# Side-chain substitutions in a nanobody against a B3 domain-containing protein

The target was a B3 domain-containing protein from Fagaceae, possibly a single domain of it: MFKFTRVEVEHIFQNLDAEKVQKVKGGQDVRMKMVDFDTGTEHELLLRKVRHGDVYGFKLGWLTHFVVRRRLKVGEGIGLFVDQKSSKFYFSILSRAER

The starting nanobody, numbered sequentially like the target, was: QVQLVESGGGLVQAGGSLRLSCAVSGRTSNIFALGWFRQAPGKEREFVATISRSGRNTLYADSVKGRFTISRDTAKNMVFLQMNSLKIEDTALYYCAVEGIFRRYGGPDYAVLNYWGQGTQVTVSS

Folding the sequences together gives this model.
Amino acid sequence: MFKFTRVEVEHIFQNLDAEKVQKVKGGQDVRMKMVDFDTGTEHELLLRKVRHGDVYGFKLGWLTHFVVRRRLKVGEGIGLFVDQKSSKFYFSILSRAER
Amino acid sequence: QVQLVESGGGLVQAGGSLRLSCAVSGRTSNIFALGWFRQAPGKEREFVATISRSGRNTLYADSVKGRFTISRDTAKNMVFLQMNSLKIEDTALYYCAVEGIFRRYGGPDYAVLNYWGQGTQVTVSS
Repeated sequence: MFKFTRVEVEHIFQNLDAEKVQKVKGGQDVRMKMVDFDTGTEHELLLRKVRHGDVYGFKLGWLTHFVVRRRLKVGEGIGLFVDQKSSKFYFSILSRAER
Repeated sequence: QVQLVESGGGLVQAGGSLRLSCAVSGRTSNIFALGWFRQAPGKEREFVATISRSGRNTLYADSVKGRFTISRDTAKNMVFLQMNSLKIEDTALYYCAVEGIFRRYGGPDYAVLNYWGQGTQVTVSS
């Protein structure tokens, strides 16, 4: 499961559709689309509130569609942004592990 | 700290062309993508185009596909937006920007990036 920090959550919620923010804060899983900017492919994830406090993350799809598919390794840099109009996430790998 | 300076805006007739430039300086190692955004008076900020760090991948808003082309010169840290077949509804303040989340997978490093230029005005007249 990919969990966001408080600062990251604040950024995300400022750029998501208010209706989706209300649903996820209320404990509903929200289907999100994330476009892999490197491959040009679109994948679904679930954005959800983690059980305690204001912790949020991606539950379904993060491991299979991004970590496994892109062979993401510990220490590699990734970028995410939210397009306000579409409420889609965009993903890219910014740096790869050398050797 | 990243600094972004836009140029190339101006007044142009519908059907005309303009080329915007963005000079990028500072700490650029964590930049996901450089993009162009625009905001017309009284309207929300709108994504226009972005280009990947390598320059290989681009993404366009549907409203500008086929008319606008984003490119970059990595050696000079420059990003460009070629705007063709301009329409009155393209009138806006155009910003070069870096916005988003940087994360190191499985590590502690992260940043929320929100750097914007001052904008360059594009005005399209009939």

All structures were modelled, and every effect on binding is a prediction rather than a measurement.

## 1. Positions 57 and 105

With isoleucine in place of Asn57 and methionine in place of Tyr105, the nanobody ranked worse. In the parent, Asn57 of CDR2 lay against target Phe37, while Tyr105 of CDR3 contacted target Trp62, Val67 and Leu72 to Val74. The variant could not be placed reliably, and neither mutation could be singled out.

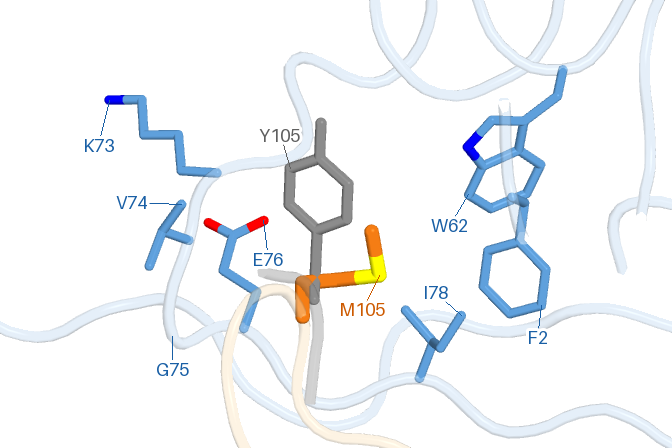
Methionine in place of Tyr105 near target Trp62 and Val74, with the old side chain gray, the new one orange and target residues blue. Dashes in these pictures mark polar contacts in a single prediction; some don't hold up in repeat predictions, and the text doesn't count them.

## 2. Position 57

Glutamate in place of Asn57 lowered predicted affinity. The binding geometry was uncertain, but the mutation may have brought a negative charge too close to target Asp38, the neighbour of Phe37.

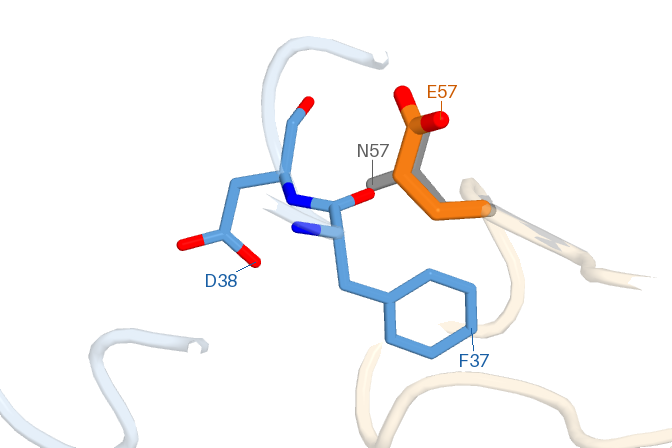
Glutamate in place of Asn57, laid onto the parent's pose beside target Phe37 and Asp38.

## 3. Positions 104 and 105

Lysine in place of Arg104, with serine in place of Tyr105, was strongly disfavored by the calculation. Arg104 had hydrogen-bonded to the backbone of target Gly75. No dependable complex emerged, although serine would be expected to cover little of the hydrophobic surface reached by tyrosine.

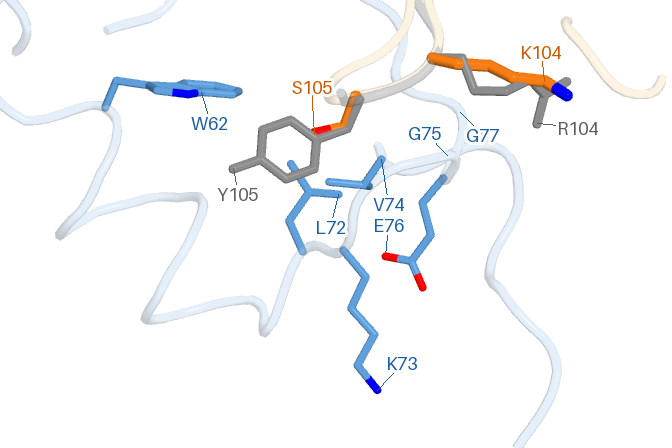
Lysine in place of Arg104 and serine in place of Tyr105, with target Trp62 and Leu72 to Gly77.

## 4. Positions 100 and 103

Predicted affinity decreased sharply with proline in place of Gly100 and leucine in place of Arg103. In the parent, this CDR3 arginine formed a salt bridge with target Glu8 and paired its backbone with target Ile78. The variant's pose was unresolved; proline may have distorted the loop, leucine may have suited the site poorly, or both.

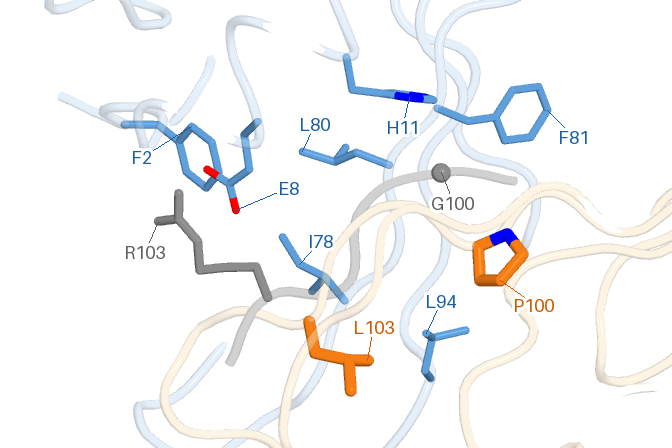
Proline in place of Gly100 and leucine in place of Arg103, near target Glu8, Ile78 and Leu80.

## 5. Position 58

Serine in place of Thr58 increased predicted affinity, and this variant became the parent. Either residue only grazed target Phe37, so local contacts did not explain the gain. Binder Arg53 newly reached target Leu94, perhaps through a small adjustment of CDR2.

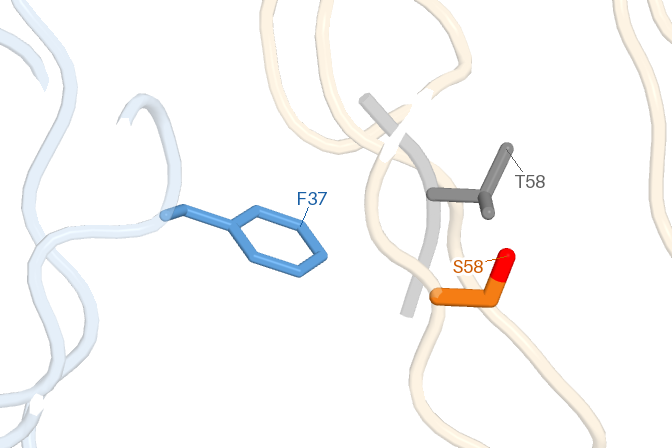
Serine in place of Thr58 beside target Phe37.

## 6. Position 104

The variant with threonine in place of Arg104 ranked worse. Threonine still lay against target Gly75, but the shorter side chain lacked arginine's hydrogen bond to that backbone, a plausible cost in this parent.

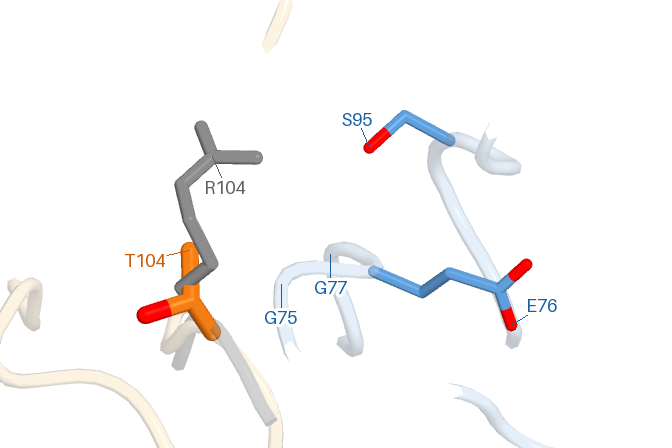
Threonine in place of Arg104 near target Gly75 to Gly77.

## 7. Position 103

Phenylalanine in place of Arg103 left predicted affinity essentially unchanged and was not retained. The salt bridge to target Glu8 and the hydrogen bond to target Lys3 disappeared, while the backbone pairing with Ile78 survived. The ring contacted target Phe2, Ile78 and, newly, Leu80, suggesting that hydrophobic burial offset the polar losses.

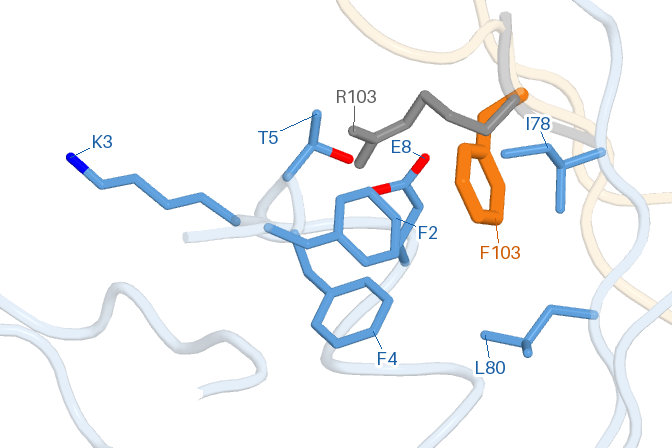
Phenylalanine in place of Arg103 among target Phe2, Glu8, Ile78 and Leu80.

## 8. Position 50

Proline in place of Thr50 was expected to reduce affinity. It still touched target Phe37, and the nanobody framework gained contacts with target Phe81, but binder Ser52 and Phe102 lost target Phe37 and Gly77, respectively. The rigid residue may have shifted the way the nanobody sat.

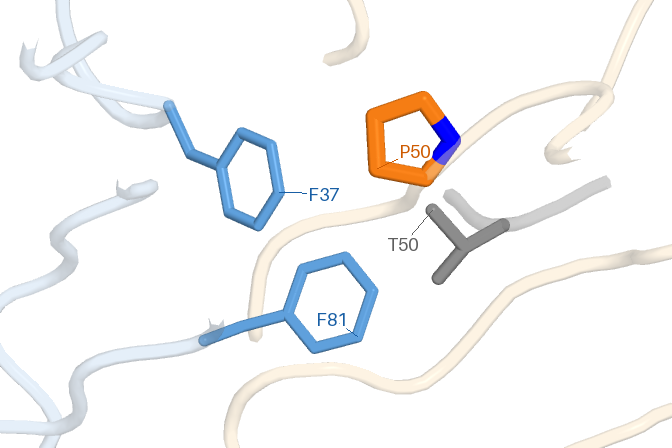
Proline in place of Thr50 with target Phe37 and Phe81.

## 9. Positions 99 and 105

Lysine in place of Glu99, together with isoleucine in place of Tyr105, gave higher predicted affinity, and both were carried forward. Lysine kept the contact with target His11 and added a hydrogen bond to Asn15 on the same helix. Isoleucine gave up target Trp62, Val67 and Leu72 but reached Ile78, preserving the backbone bonds to Gly75 and Glu76. Either mutation could have supplied the gain.

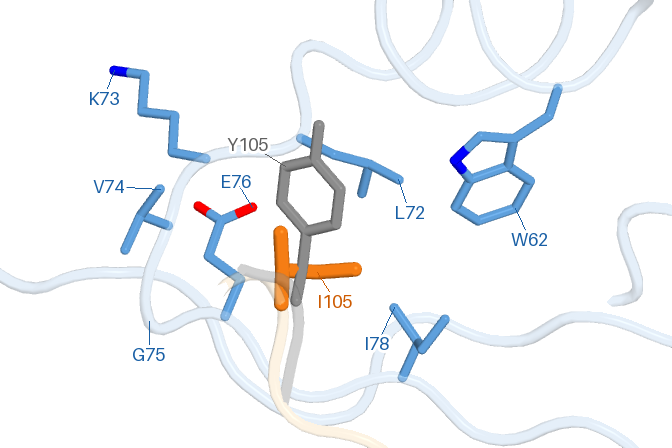
Isoleucine in place of Tyr105 near target Trp62, Val74 and Ile78.

## 10. Positions 33, 50 and 100

Methionine in place of Ala33, phenylalanine in place of Thr50 and methionine in place of Gly100 together decreased predicted affinity. Met33 of CDR1 extended its contacts from target Phe81 to Phe37 and Tyr90, whereas Phe50 lost target Phe37 and Met100 made little contact. Binder Phe32 left target Phe81, and binder Asn57 lost a hydrogen bond to target Asp38. The combined bulk probably displaced useful neighbours.

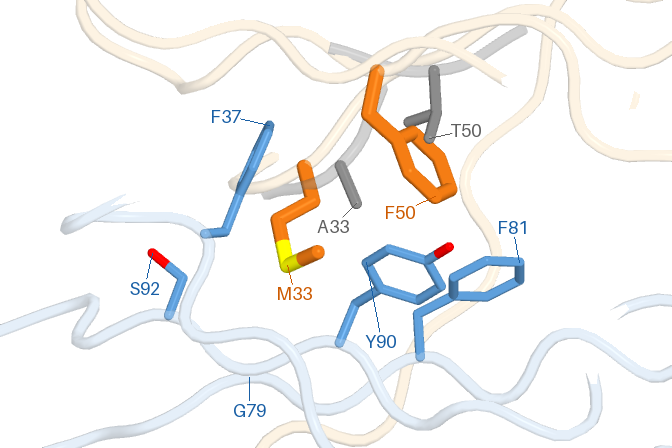
Methionine in place of Ala33 and phenylalanine in place of Thr50, with target Phe37, Phe81 and Tyr90.

## 11. Position 57

Isoleucine in place of Asn57, this time alone, was disfavored by the calculation. In the current parent, asparagine hydrogen-bonded to the backbone of target Phe37 and Asp38. Isoleucine preserved only the nonpolar contact with Phe37. Since glutamate had also ranked worse, the position appeared to need a hydrogen-bond donor.

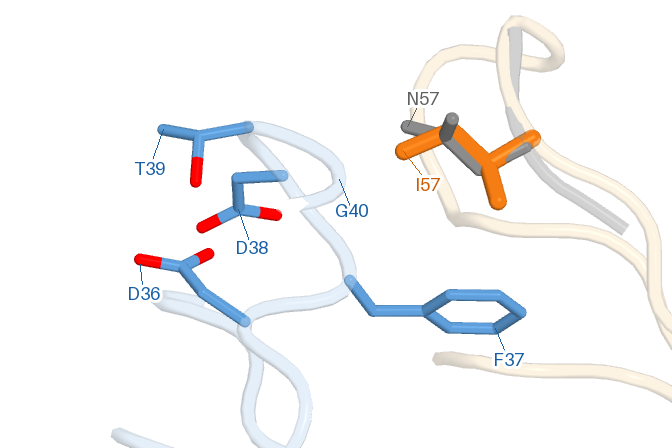
Isoleucine in place of Asn57 beside target Asp36 to Gly40.

## 12. Position 52

Predicted affinity was much lower with glutamate in place of Ser52. Like serine, it contacted target Phe37, but its carboxylate approached target Asp38, and binder Asn57 lost its bond to that residue. Charge repulsion and added size were both likely contributors.

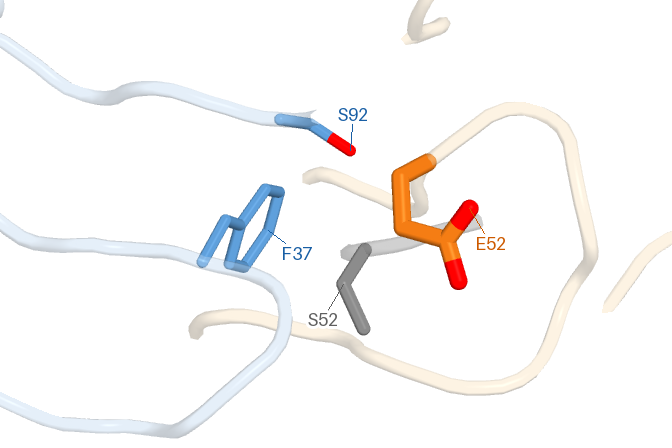
Glutamate in place of Ser52 near target Phe37 and Ser92.

## 13. Positions 101 and 112

With methionine in place of both Ile101 and Val112, the variant ranked about level with the parent, which was kept. Both CDR3 residues still covered the target helix around Glu8 and His11. Met101 added side-chain contact with target Leu80, possibly balancing losses elsewhere, including the bond from binder Lys99 to target Asn15.

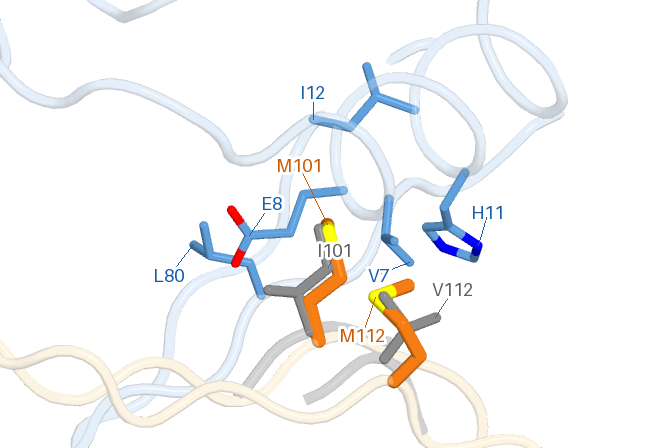
Methionine in place of Ile101 and Val112, with target Val7, Glu8, His11, Ile12 and Leu80.

## 14. Position 105

Phenylalanine in place of Ile105 made little difference to predicted affinity, so isoleucine remained. The ring contacted target Trp62, Val67 and Leu72, as tyrosine had, while giving up Val74 and Ile78. With the backbone bonds intact, the two ways of covering this patch seemed equivalent.

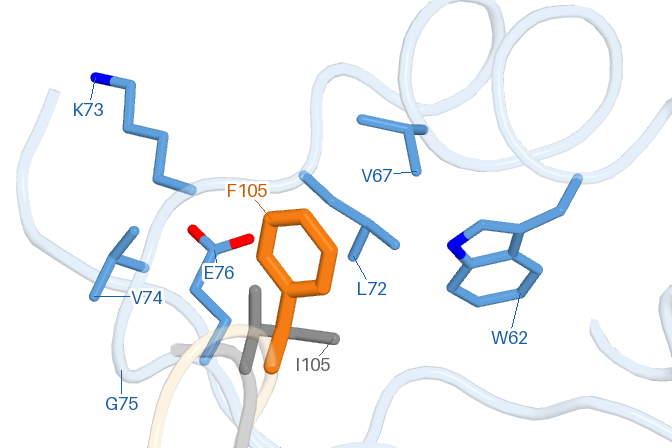
Phenylalanine in place of Ile105 near target Trp62, Val67 and Leu72.

## 15. Positions 103 and 105

Proline in place of Arg103, combined with valine in place of Ile105, ranked far worse and yielded no trustworthy pose. Proline lacks an amide hydrogen and could have disrupted the backbone pairing with target Ile78. The smaller valine may also have contributed.

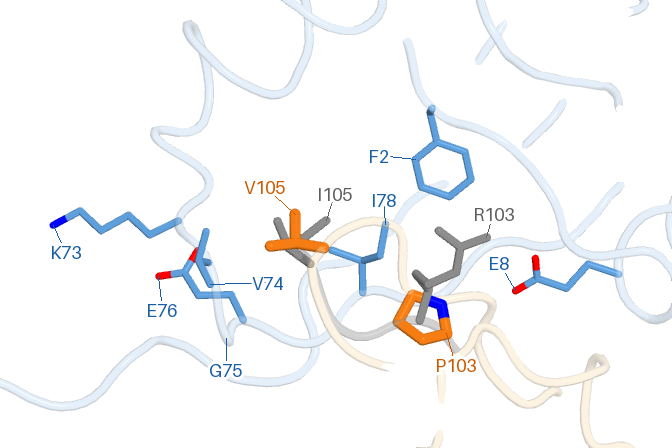
Proline in place of Arg103 and valine in place of Ile105, laid onto the parent's pose near target Glu8, Val74 and Ile78.

## 16. Positions 53, 100 and 104

Glycine in place of Arg53, alanine in place of Gly100 and aspartate in place of Arg104 were jointly expected to reduce affinity. Gly53 no longer reached target Leu94, and Ala100 remained as peripheral as glycine. Asp104 lost the hydrogen bond to target Gly75 and lay near the acidic Glu76. These effects could not be separated.

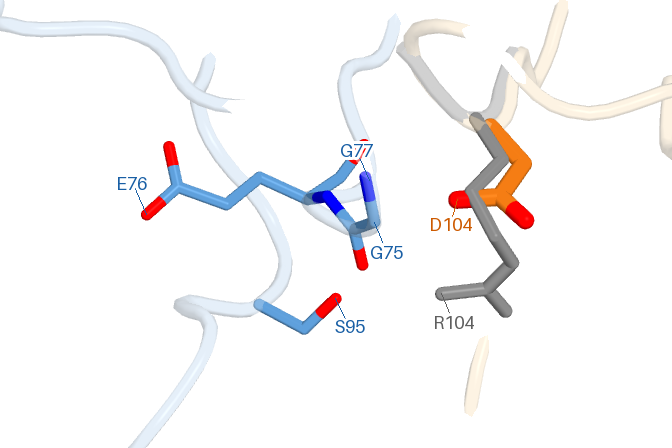
Aspartate in place of Arg104 near target Gly75 to Gly77.

## 17. Position 52

Tyrosine in place of Ser52 greatly decreased predicted affinity. Contact with target Phe37 persisted, but binder Asn57 lost its bond to target Asp38, and binder Leu59 moved off target Asp83. As glutamate had fared similarly, limited space was a likelier common cause than charge.

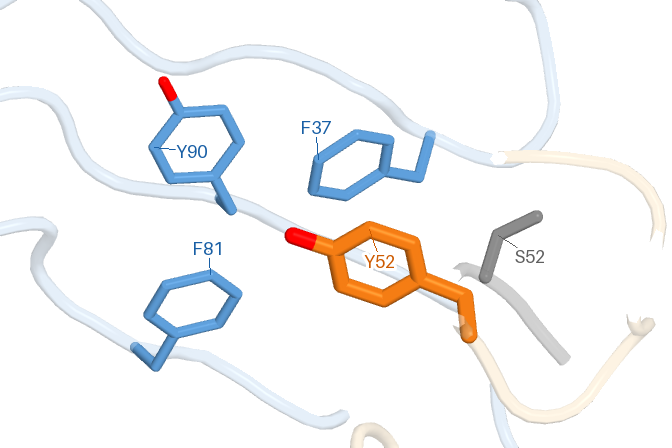
Tyrosine in place of Ser52 with target Phe37, Phe81 and Tyr90.

## 18. Positions 30, 51 and 104

Arginine in place of Asn30, leucine in place of Ile51 and threonine in place of Arg104 were favored by the calculation, and all were retained. Positions 30 and 51 stayed marginal to target Leu94 and Phe37, respectively. Thr104 lost the bond to target Gly75, while binder Ile105 gained target Leu72. These contacts did not clearly explain the improvement, particularly as threonine alone had ranked worse in an earlier parent.

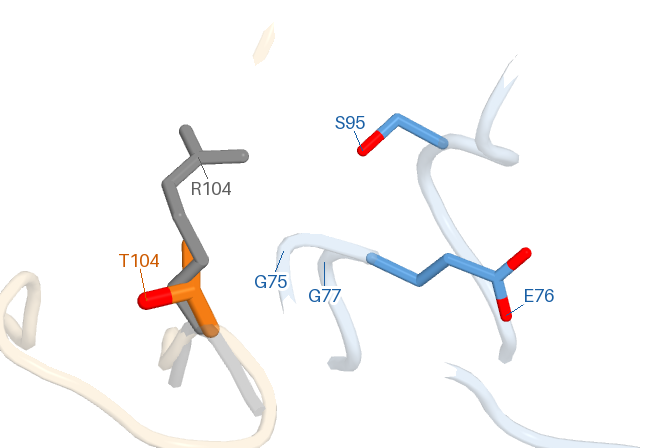
Threonine in place of Arg104 beside target Gly75 to Gly77 and Ser95.

## The resulting design and the preferences of the target

Variant 18 was the best overall and ranked far better than the starting nanobody, with a confidently modelled interface. It carried the new residues Arg30, Leu51, Ser58, Lys99, Thr104 and Ile105.

Its sequence was: QVQLVESGGGLVQAGGSLRLSCAVSGRTSRIFALGWFRQAPGKEREFVATLSRSGRNSLYADSVKGRFTISRDTAKNMVFLQMNSLKIEDTALYYCAVKGIFRTIGGPDYAVLNYWGQGTQVTVSS

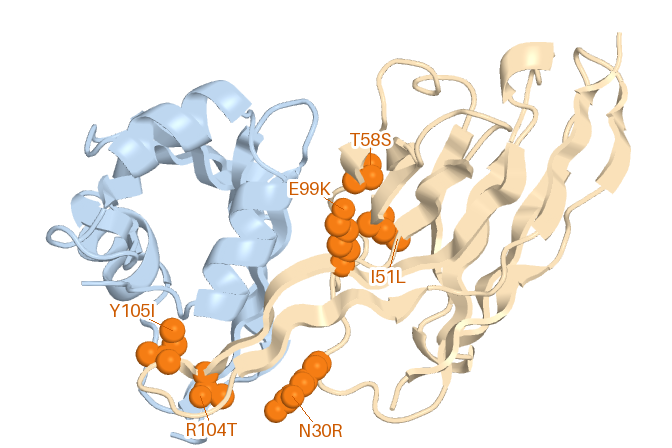
The final complex, with the target pale blue, the nanobody pale orange and side chains that differ from the start as orange spheres.

The predictions favored a CDR3 whose residues 101, 103 and 105 bonded through their backbones to the target strand from Gly75 to Leu80. Position 103 accepted arginine, paired with target Glu8, or phenylalanine against target Phe2 and Leu80. Position 105 suited a substantial hydrophobic residue, isoleucine or phenylalanine. The target helix was covered by hydrophobic residues at 101 and 112, with Tyr110 alongside and Lys99 reaching target Asn15.

Around target Phe37 and Asp38, the calculations preferred compact polar residues: Thr50, Ser52 and the hydrogen-bond donor Asn57. Binder Phe32 and Ala33 covered target Phe81, and binder Arg53 and Phe102 met target Leu94. The predictions argued against acidic residues near target Asp38, bulk at position 52, simultaneous enlargement of positions 33, 50 and 100, and proline at 50. Proline at 100 or 103 was also suspect, though tested only alongside other mutations.